The target was a TOBE domain-containing protein from Streptomyces radicis, or possibly one domain of it. Its site spread across strands and loops, combining a surface rich in glycine, alanine and valine with several arginines. The binder was an antibody Fv.

Target sequence: MSYGVARTGNGWHITALNGVGVGQLVLDDRIRLRVGSHEIELRPPGAELVEGAVEGAGEGAAVAVELGMAPGLLRRVVAGVRVLDEGVLRVGFADGARLAAPSAAERVAWSLAVRGTAFFAPRPGGGLTVRLLN

Starting design: VH: QVQLQESGPGLVKPSETLSLTCTVSGSTLDWYDFHWVRQPPGKGLEGLGVIHDDGDTEYNSALMSRVTISKDNSKSQVSLKMSSLTAADTAVYYCARSWGDGVFRVWGQGTTVTVSS VL: DIQMTQSPSSLSASLGDRVTISCSASQGIRNLLNWYQQKPDGTVKLLIYYASYLRSGVPSRFSGSGSGTDYTLTISSLQPEDIATYYCQQSYSFVVTFGGGTKLEIK

Modelled complex:
């Protein structure tokens, strides 16, 4: 796989979302981010956001990603997505903010749907479920 | 404030191996990709390759047999080695950081390398 | 590797002029096209990313446009500090490539 979804030594690089803004949020008991035709689903608690450095400034403190703060993700442009084999989702934004969602012990804490290509979710307790499409 | 500082020998003989170090201050290496870029005198910018957060590398196809990029997370350092140097490798060498998207938001100031007998 | 063709290679213009610089990719790059300014002292700065997003702190006289294979950097009213060489760069591939550069001079 050259563009869109690529295996790495300890996970996956997801380039299909690069340069695409979060165009829609769907908020219920979950946070669903529509990134073009792709979707990131977060099921609080667990995910954290770190605001990035403005040129010359240091990184901010980690903030829990909960329904109340989720509207602040709208319009942010995705700069990169990584999925780690231990079940961690990492999303970098063009403004320097970083979102990390770990696996949870007894539930599925997030998912990533790359439309027409792949689906990723953590296994409860650690590890990763990957479904590649033809 | 994040700063990237290149360092290296300045003058190197043909056939030898170039070793450059990019020291990152004001940030760890976590989450970021680091790139090496060079510019021969009077010429344009040429990307040499990238090292990802997890240590995987990709290289410019024209140079991949001679170039190795590595990093040391504990020292916040990214390194370039280039073997079998010729005069054509004379250039200013830059390191640059991206957030994984190949957009170079932070650049080093560059270090000049001359390959000469 | 993806080839980037940049034109013109050099350009002279008067203060206040509108300047355009073109960049063409050997394949579609899905707007993953970035613009850099290199000052005469060698320092390099990002101006535009993802074809059209202006980097914070970059003057609004700079803008980017394009899609597919063809992209343009525009300076709406040339200022003395814009003396520099400008490079386009694709980031569609992990191995990035640059255009040949456009050296901009003031008449």
């Amino acid at each position: 796989m050259s563009y869109g979804v690529a295996r790495t030594g300890n996970g996956w690089h997801i380039t299909a979302l690069n340069g695409v803004g979060v165009g829609q949020l769907v908020l219920d008991d979950r946070i669903r981010l529509r990134v073009g035709s792709h979707e990131i689903e977060l099921r609080p608690p667990g995910a954290e956001l770190v605001e990035g450095a403005v040129e010359g400034a240091g990184e901010g403190a980690a903030v829990a990603v909960e329904l109340g703060m989720a509207p602040g993700l709208l319009r942010r442009v995705v700069a990169g997505v990584r999925v780690l084999d231990e079940g961690v989702l990492r999303v970098g934004f063009a403004d320097g903010a970083r979102l990390a969602a770990p696996s949870a012990a007894e539930r599925v804490a997030w998912s990533l749907a790359v439309r027409g290509t792949a689906f990723f979710a953590p296994r409860p307790g650690g590890g990763l479920t990957v479904r590649l499409l033809n | 404030q994040v700063q990237l500082q290149e360092s290296g020998p300045g003058l190197v003989k043909p056939s030898e191996t170039l070793s450059l170090t990019c020291t990152v201050s004001g940030s760890t290496l976590d989450w970021y990709d680091f790139h090496w870029v060079r510019q021969p005198p009077g010429k344009g910018l040429e990307g040499l390759g990238v090292i990802h957060d997890d240590g995987d590398t990709e290289y410019n196809s024209a140079l991949m047999s001679r170039v190795t990029i590595s990093k040391d997370n504990s020292k916040s350092q990214v390194s370039l080695k280039m073997s079998s140097l010729t005069a054509a490798d004379t250039a200013v060498y830059y390191c640059a950081r991206s957030w994984g998207d190949g957009v170079f938001r932070v650049w080093g100031q560059g270090t000049t390398v001359t390959v000469s007998s | 590797d993806i080839q980037m063709t940049q034109s013109p290679s050099s350009l002279s213009a008067s203060l206040g002029d509108r300047v355009t610089i073109s960049c063409s990719a050997s394949q579609g790059i899905r707007n993953l096209l970035n613009w850099y300014q290199q000052k005469p002292d060698g320092t390099v700065k990002l101006l535009i990313y993802y074809a059209s997003y202006l980097r914070s702190g970059v003057p609004s006289r700079f803008s980017g446009s394009g899609s597919g294979t063809d992209y343009t950097l525009t300076i709406s009213s040339l200022q003395p500090e814009d003396i520099a060489t400008y490079y386009c760069q694709q980031s569609y591939s992990f191995v990035v490539t640059f255009g040949g550069g456009t050296k901009l001079e003031i008449k």

All structures and outcomes here were computed, and experiments might show something different. Numbering is sequential along each chain. Binder residues are marked VH or VL, and unmarked residues are the target's.

At the start, VH Trp31 lay against Arg90, Val91, Arg98 and Ala100, while VH Asp53 formed salt bridges with Arg82 and Arg90. The VL loops touched Tyr3, His13, Gly19 and Val77, among others.

The first step put tyrosine in place of VH Asp54, leucine in place of VH Arg105 and alanine in place of VL Tyr92. Against the starting design, its predicted binding was judged far worse. VH Asp54 had bonded to Thr8 and Arg82, VH Arg105 had grazed Ala79 and Ala94, and VL Tyr92 had rested on Tyr3. The variant could not be placed reliably on the target, so the cause remained open.

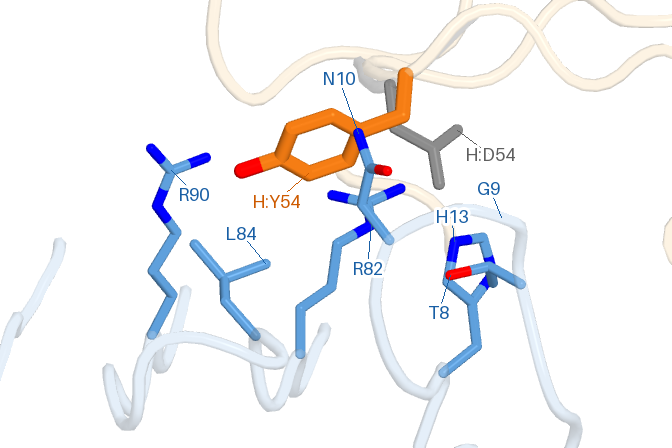
Tyrosine in place of VH Asp54 near Thr8 and Arg82, with the old side chain gray, the new one orange and target residues blue. In every panel, a dashed line is a polar contact in that particular model; the text follows the consensus of the predictions, so the two can differ.

The second step introduced arginine in place of both VH Trp99 and VL Tyr50, and asparagine in place of VL Leu32. On this prediction, the substitutions would make binding much weaker. The original residues had packed against the Ala94 loop, Val77 and Tyr3, respectively, and again no dependable complex emerged. Trading nonpolar surface for positive charge may have suited this arginine-bearing site poorly.

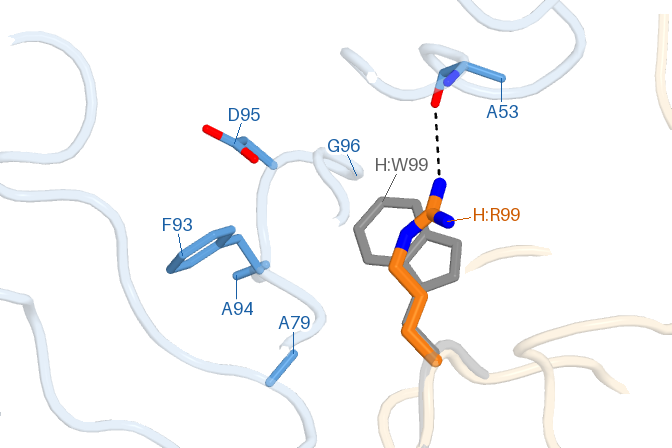
Arginine in place of VH Trp99, with Ala94, Asp95 and Gly96.

With serine in place of VH Asp54 alone, engagement with the target would likely be enhanced. Serine gave up the hydrogen bond to Thr8 and the salt bridge to Arg82, only brushing Thr8 and Asn10. However, VH Asp56 now packed against Thr8, suggesting that the smaller side chain let its neighbour settle closer. This design became the running best.

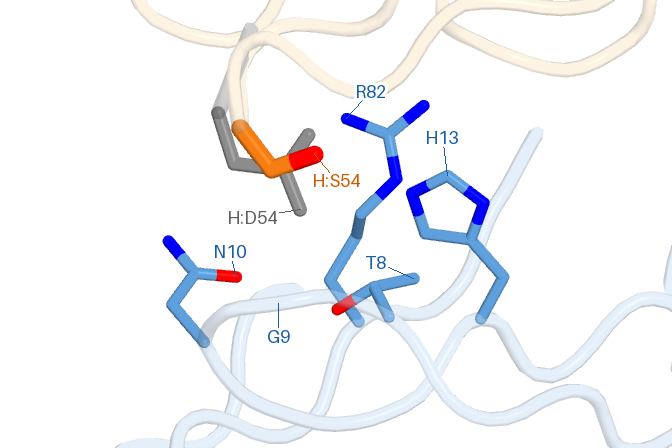
Serine in place of VH Asp54, with Thr8, Asn10 and Arg82.

Next came glutamine in place of VH His52 and tyrosine in place of both VH Glu58 and VL Phe94. For predicted binding, the combination was beneficial, and all three were carried forward. VL Tyr94 kept a ring against His13 and added a hydrogen bond to it, as did the backbone of VH Gly100. VH Gln52 touched His13 more lightly than histidine had, and VH position 58 made no lasting contact either way. Satisfying the polar ring of His13 plausibly helped, though no substitution was tested alone.

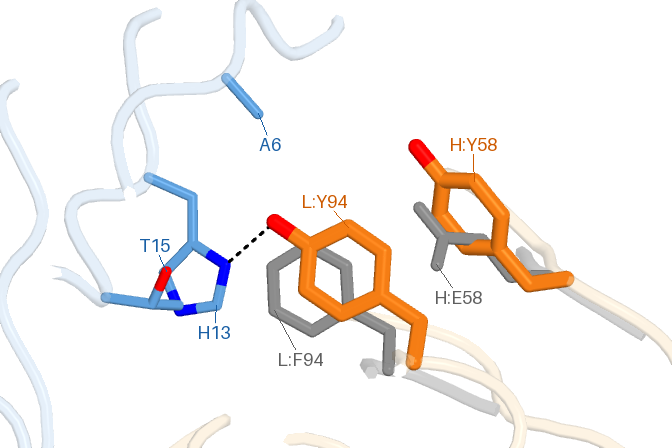
Tyrosine in place of VL Phe94 and VH Glu58, with His13 and Thr15.

Histidine in place of VH Gln52, phenylalanine in place of VH Asp101 and valine in place of VL Tyr50 were then compared, as a set, with the running best. Modelled binding was judged about equivalent, and they were not kept. VH His52 bonded to His13, and VH Phe101 added contact with Asn18 and a backbone bond to Ala79. These gains may have been offset, since VL Val50 no longer reached Gly19 and VH Gly100 lost its bond to His13.

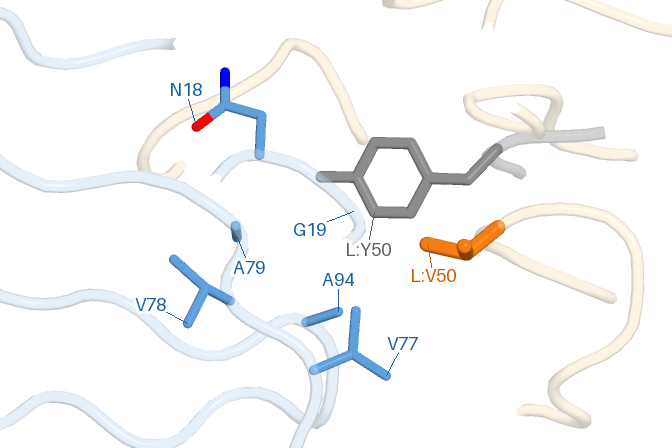
Valine in place of VL Tyr50, with Gly19 and Val77.

The sixth step put leucine in place of VH Trp99, histidine in place of VL Leu32 and glutamine in place of VL Arg55. On this prediction, binding would be stronger, and all three entered the running best. VH Leu99 retained the packing that tryptophan had by then made on Ala79, Gly92 and Arg98, lost Gly96, and gained a hydrogen bond from its backbone to Arg82. VH Asp101 also formed a backbone bond with Ala79. VL His32 only skimmed Asn18, where leucine had packed, and VL position 55 stayed clear of the target. A smaller hydrophobic residue may have let the VH loop approach the strands, but its share of the gain was not isolated.

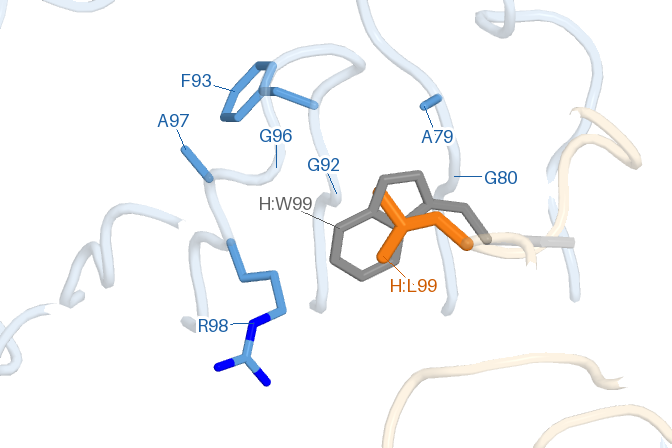
Leucine in place of VH Trp99, with Ala79, Gly92 and Arg98.

With phenylalanine in place of VL Tyr50, engagement would likely be preserved. The ring stayed on Gly19 but lost Asn18 and Val77, so the hydroxyl and those contacts appeared dispensable. The running best was unchanged.

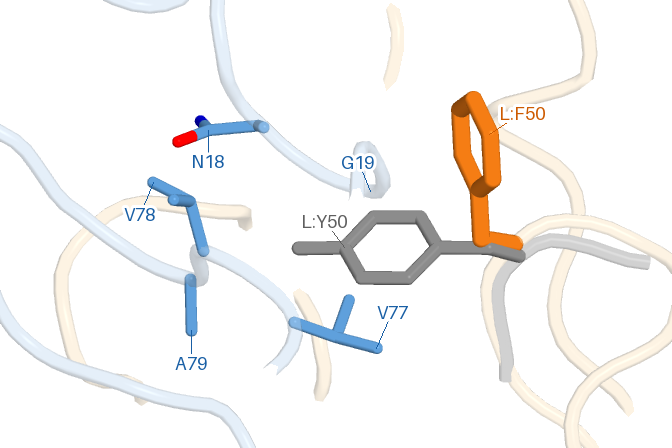
Phenylalanine in place of VL Tyr50, with Asn18, Gly19 and Val77.

For computed binding, alanine in place of VH Arg105 was essentially inconsequential, and it was not adopted. Arginine had packed on Ala94 and bonded to its backbone, whereas alanine made no persistent contact. Such a bond from a long, flexible side chain may have been worth little.

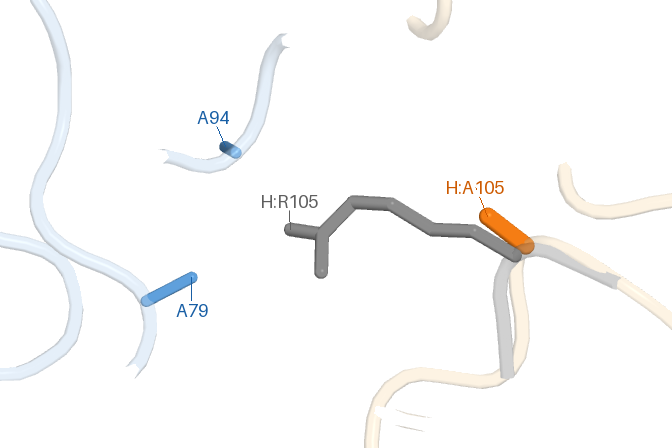
Alanine in place of VH Arg105, with Ala79 and Ala94.

Aspartate in place of VH Ser54 was then weighed against the running best. Its predicted binding was judged worse, so serine stayed. Aspartate replaced light contacts with hydrogen bonds to Thr8 and the Gly9 backbone, but VH Asp56 lost its packing on Thr8. This mirrored the third step: extra bonds apparently did not repay the poorer fit or the cost of stripping water from a charge.

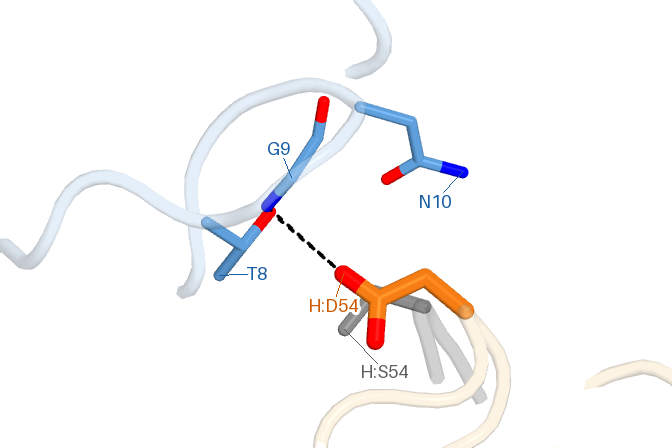
Aspartate in place of VH Ser54, with Thr8, Gly9 and Asn10.

The tenth step combined leucine in place of VH Asp33, glycine in place of VL Arg30 and tryptophan in place of VL Tyr50. On this prediction, they would weaken binding, and they were dropped. Leucine forfeited a salt bridge to Arg82, although VH Asp53 picked one up while losing its bridge to Arg90. Glycine left Tyr3, and tryptophan retained only Gly19. Losing an acidic partner for the arginines was one plausible cause among several.

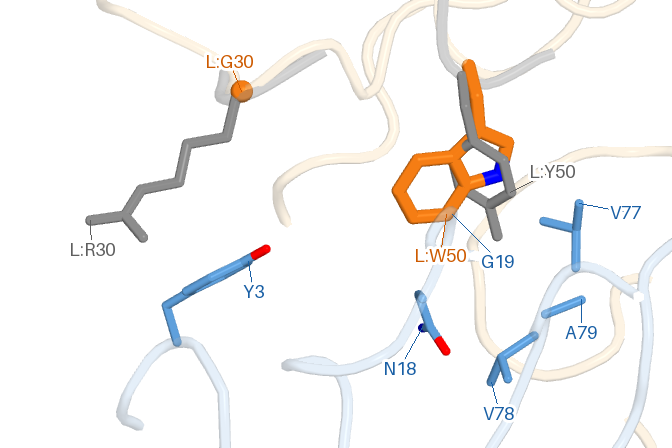
Tryptophan in place of VL Tyr50 and glycine in place of VL Arg30, with Tyr3, Gly19 and Val77.

With leucine in place of VL Tyr53, engagement would likely remain much the same. Leucine still covered Val77 but could not bond to the Gly19 backbone, while VL His32 gained a hydrogen bond to Tyr3. Nonpolar contact seemed sufficient here, though tyrosine was retained.

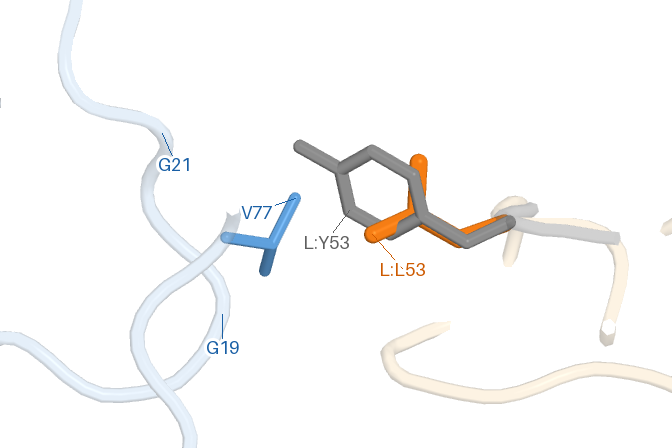
Leucine in place of VL Tyr53, with Gly19 and Val77.

Threonine in place of VH Ser54, tryptophan in place of VL Tyr53 and isoleucine in place of VL Tyr92 followed. For modelled binding, the set was harmful, and it was discarded. Both new VL residues kept their predecessors' contacts. Threonine packed on Thr8, but VH Asp56 no longer did, and VH Asp53 and VH Leu99 lost contacts with Arg82. Crowding by the added methyl group would fit the earlier results at VH position 54, without proving it responsible.

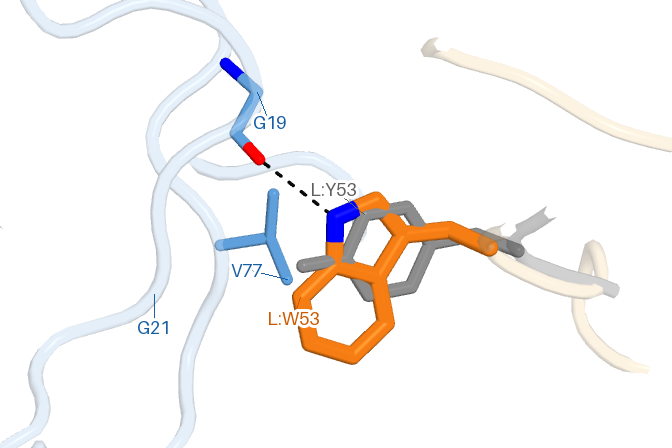
Tryptophan in place of VL Tyr53, with Gly19 and Val77.

Another variant carried lysine in place of VL Arg30, glutamine in place of VL Tyr49 and leucine in place of VL Tyr53. Its computed binding was judged about equal to that of the running best, which stood. Contacts with Tyr3 and Ala94 loosened, and leucine again kept Val77 without the Gly19 bond. VH Leu99 also lost its hold on Ala79 and Arg82. The contacts did not explain why these losses cost so little.

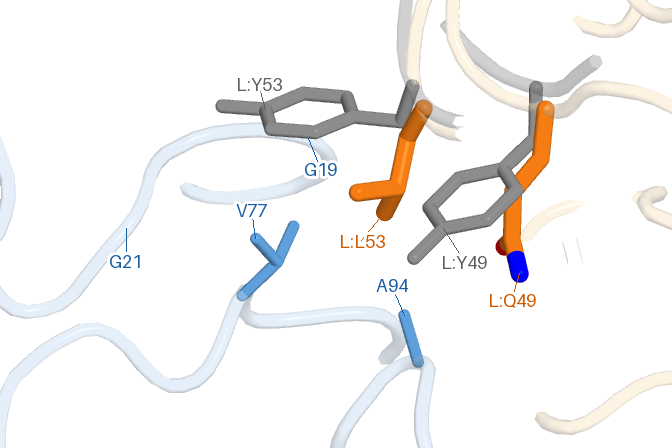
Leucine in place of VL Tyr53 and glutamine in place of VL Tyr49, with Gly19, Val77 and Ala94.

Tyrosine in place of VH Asp53 would, as predicted, make binding weaker, and it was not kept. The ring bonded to Asn10 and packed on Asn10, Arg82 and Leu84, but the salt bridge to Arg90 disappeared. So did the backbone bond between VH Asp101 and Ala79. Added bulk was apparently a poor exchange for negative charge beside two arginines.

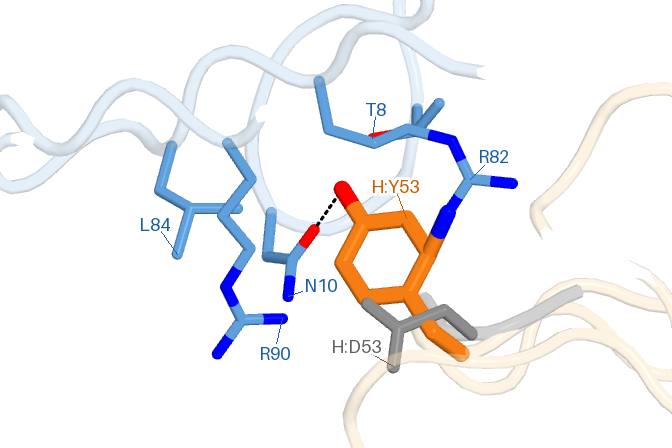
Tyrosine in place of VH Asp53, with Asn10, Arg82, Leu84 and Arg90.

The overall best was the design from the sixth step, predicted to bind far better than the start, with a confidently modelled interface. It carried VH Gln52, VH Ser54, VH Tyr58 and VH Leu99, together with VL His32, VL Gln55 and VL Tyr94.

Final design: VH: QVQLQESGPGLVKPSETLSLTCTVSGSTLDWYDFHWVRQPPGKGLEGLGVIQDSGDTYYNSALMSRVTISKDNSKSQVSLKMSSLTAADTAVYYCARSLGDGVFRVWGQGTTVTVSS VL: DIQMTQSPSSLSASLGDRVTISCSASQGIRNHLNWYQQKPDGTVKLLIYYASYLQSGVPSRFSGSGSGTDYTLTISSLQPEDIATYYCQQSYSYVVTFGGGTKLEIK

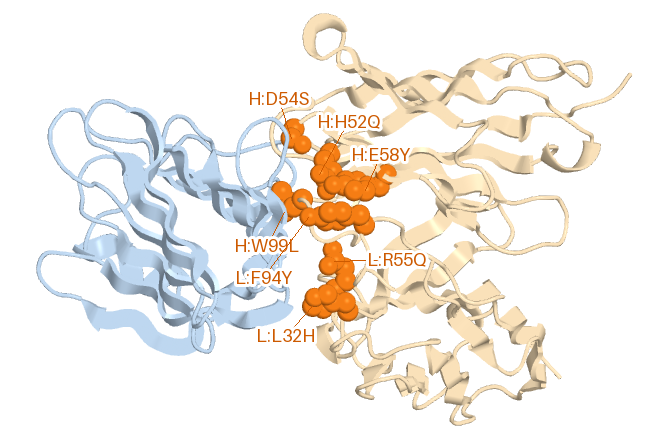
The whole final complex, with the target pale blue, the binder pale orange and side chains that differ from the start as orange spheres.

The predictions favored acidic side chains at VH positions 30, 33 and 53, facing Arg82 and Arg90, although only VH Asp53 was tested alone. They also favored serine at VH position 54, leaving VH Asp56 against Thr8. As parts of successful combinations, leucine suited VH position 99, over Ala79 and Gly92, and tyrosine suited VL position 94, bonded to His13. The unvaried VH Trp31 supplied broad packing around Arg98, while VL positions 50 and 53 and VH position 105 tolerated some change. The choices to avoid were aspartate at VH position 54, tyrosine at VH position 53 and, less certainly, bulkier residues at VH position 54 or arginines replacing the residues that covered nonpolar surface.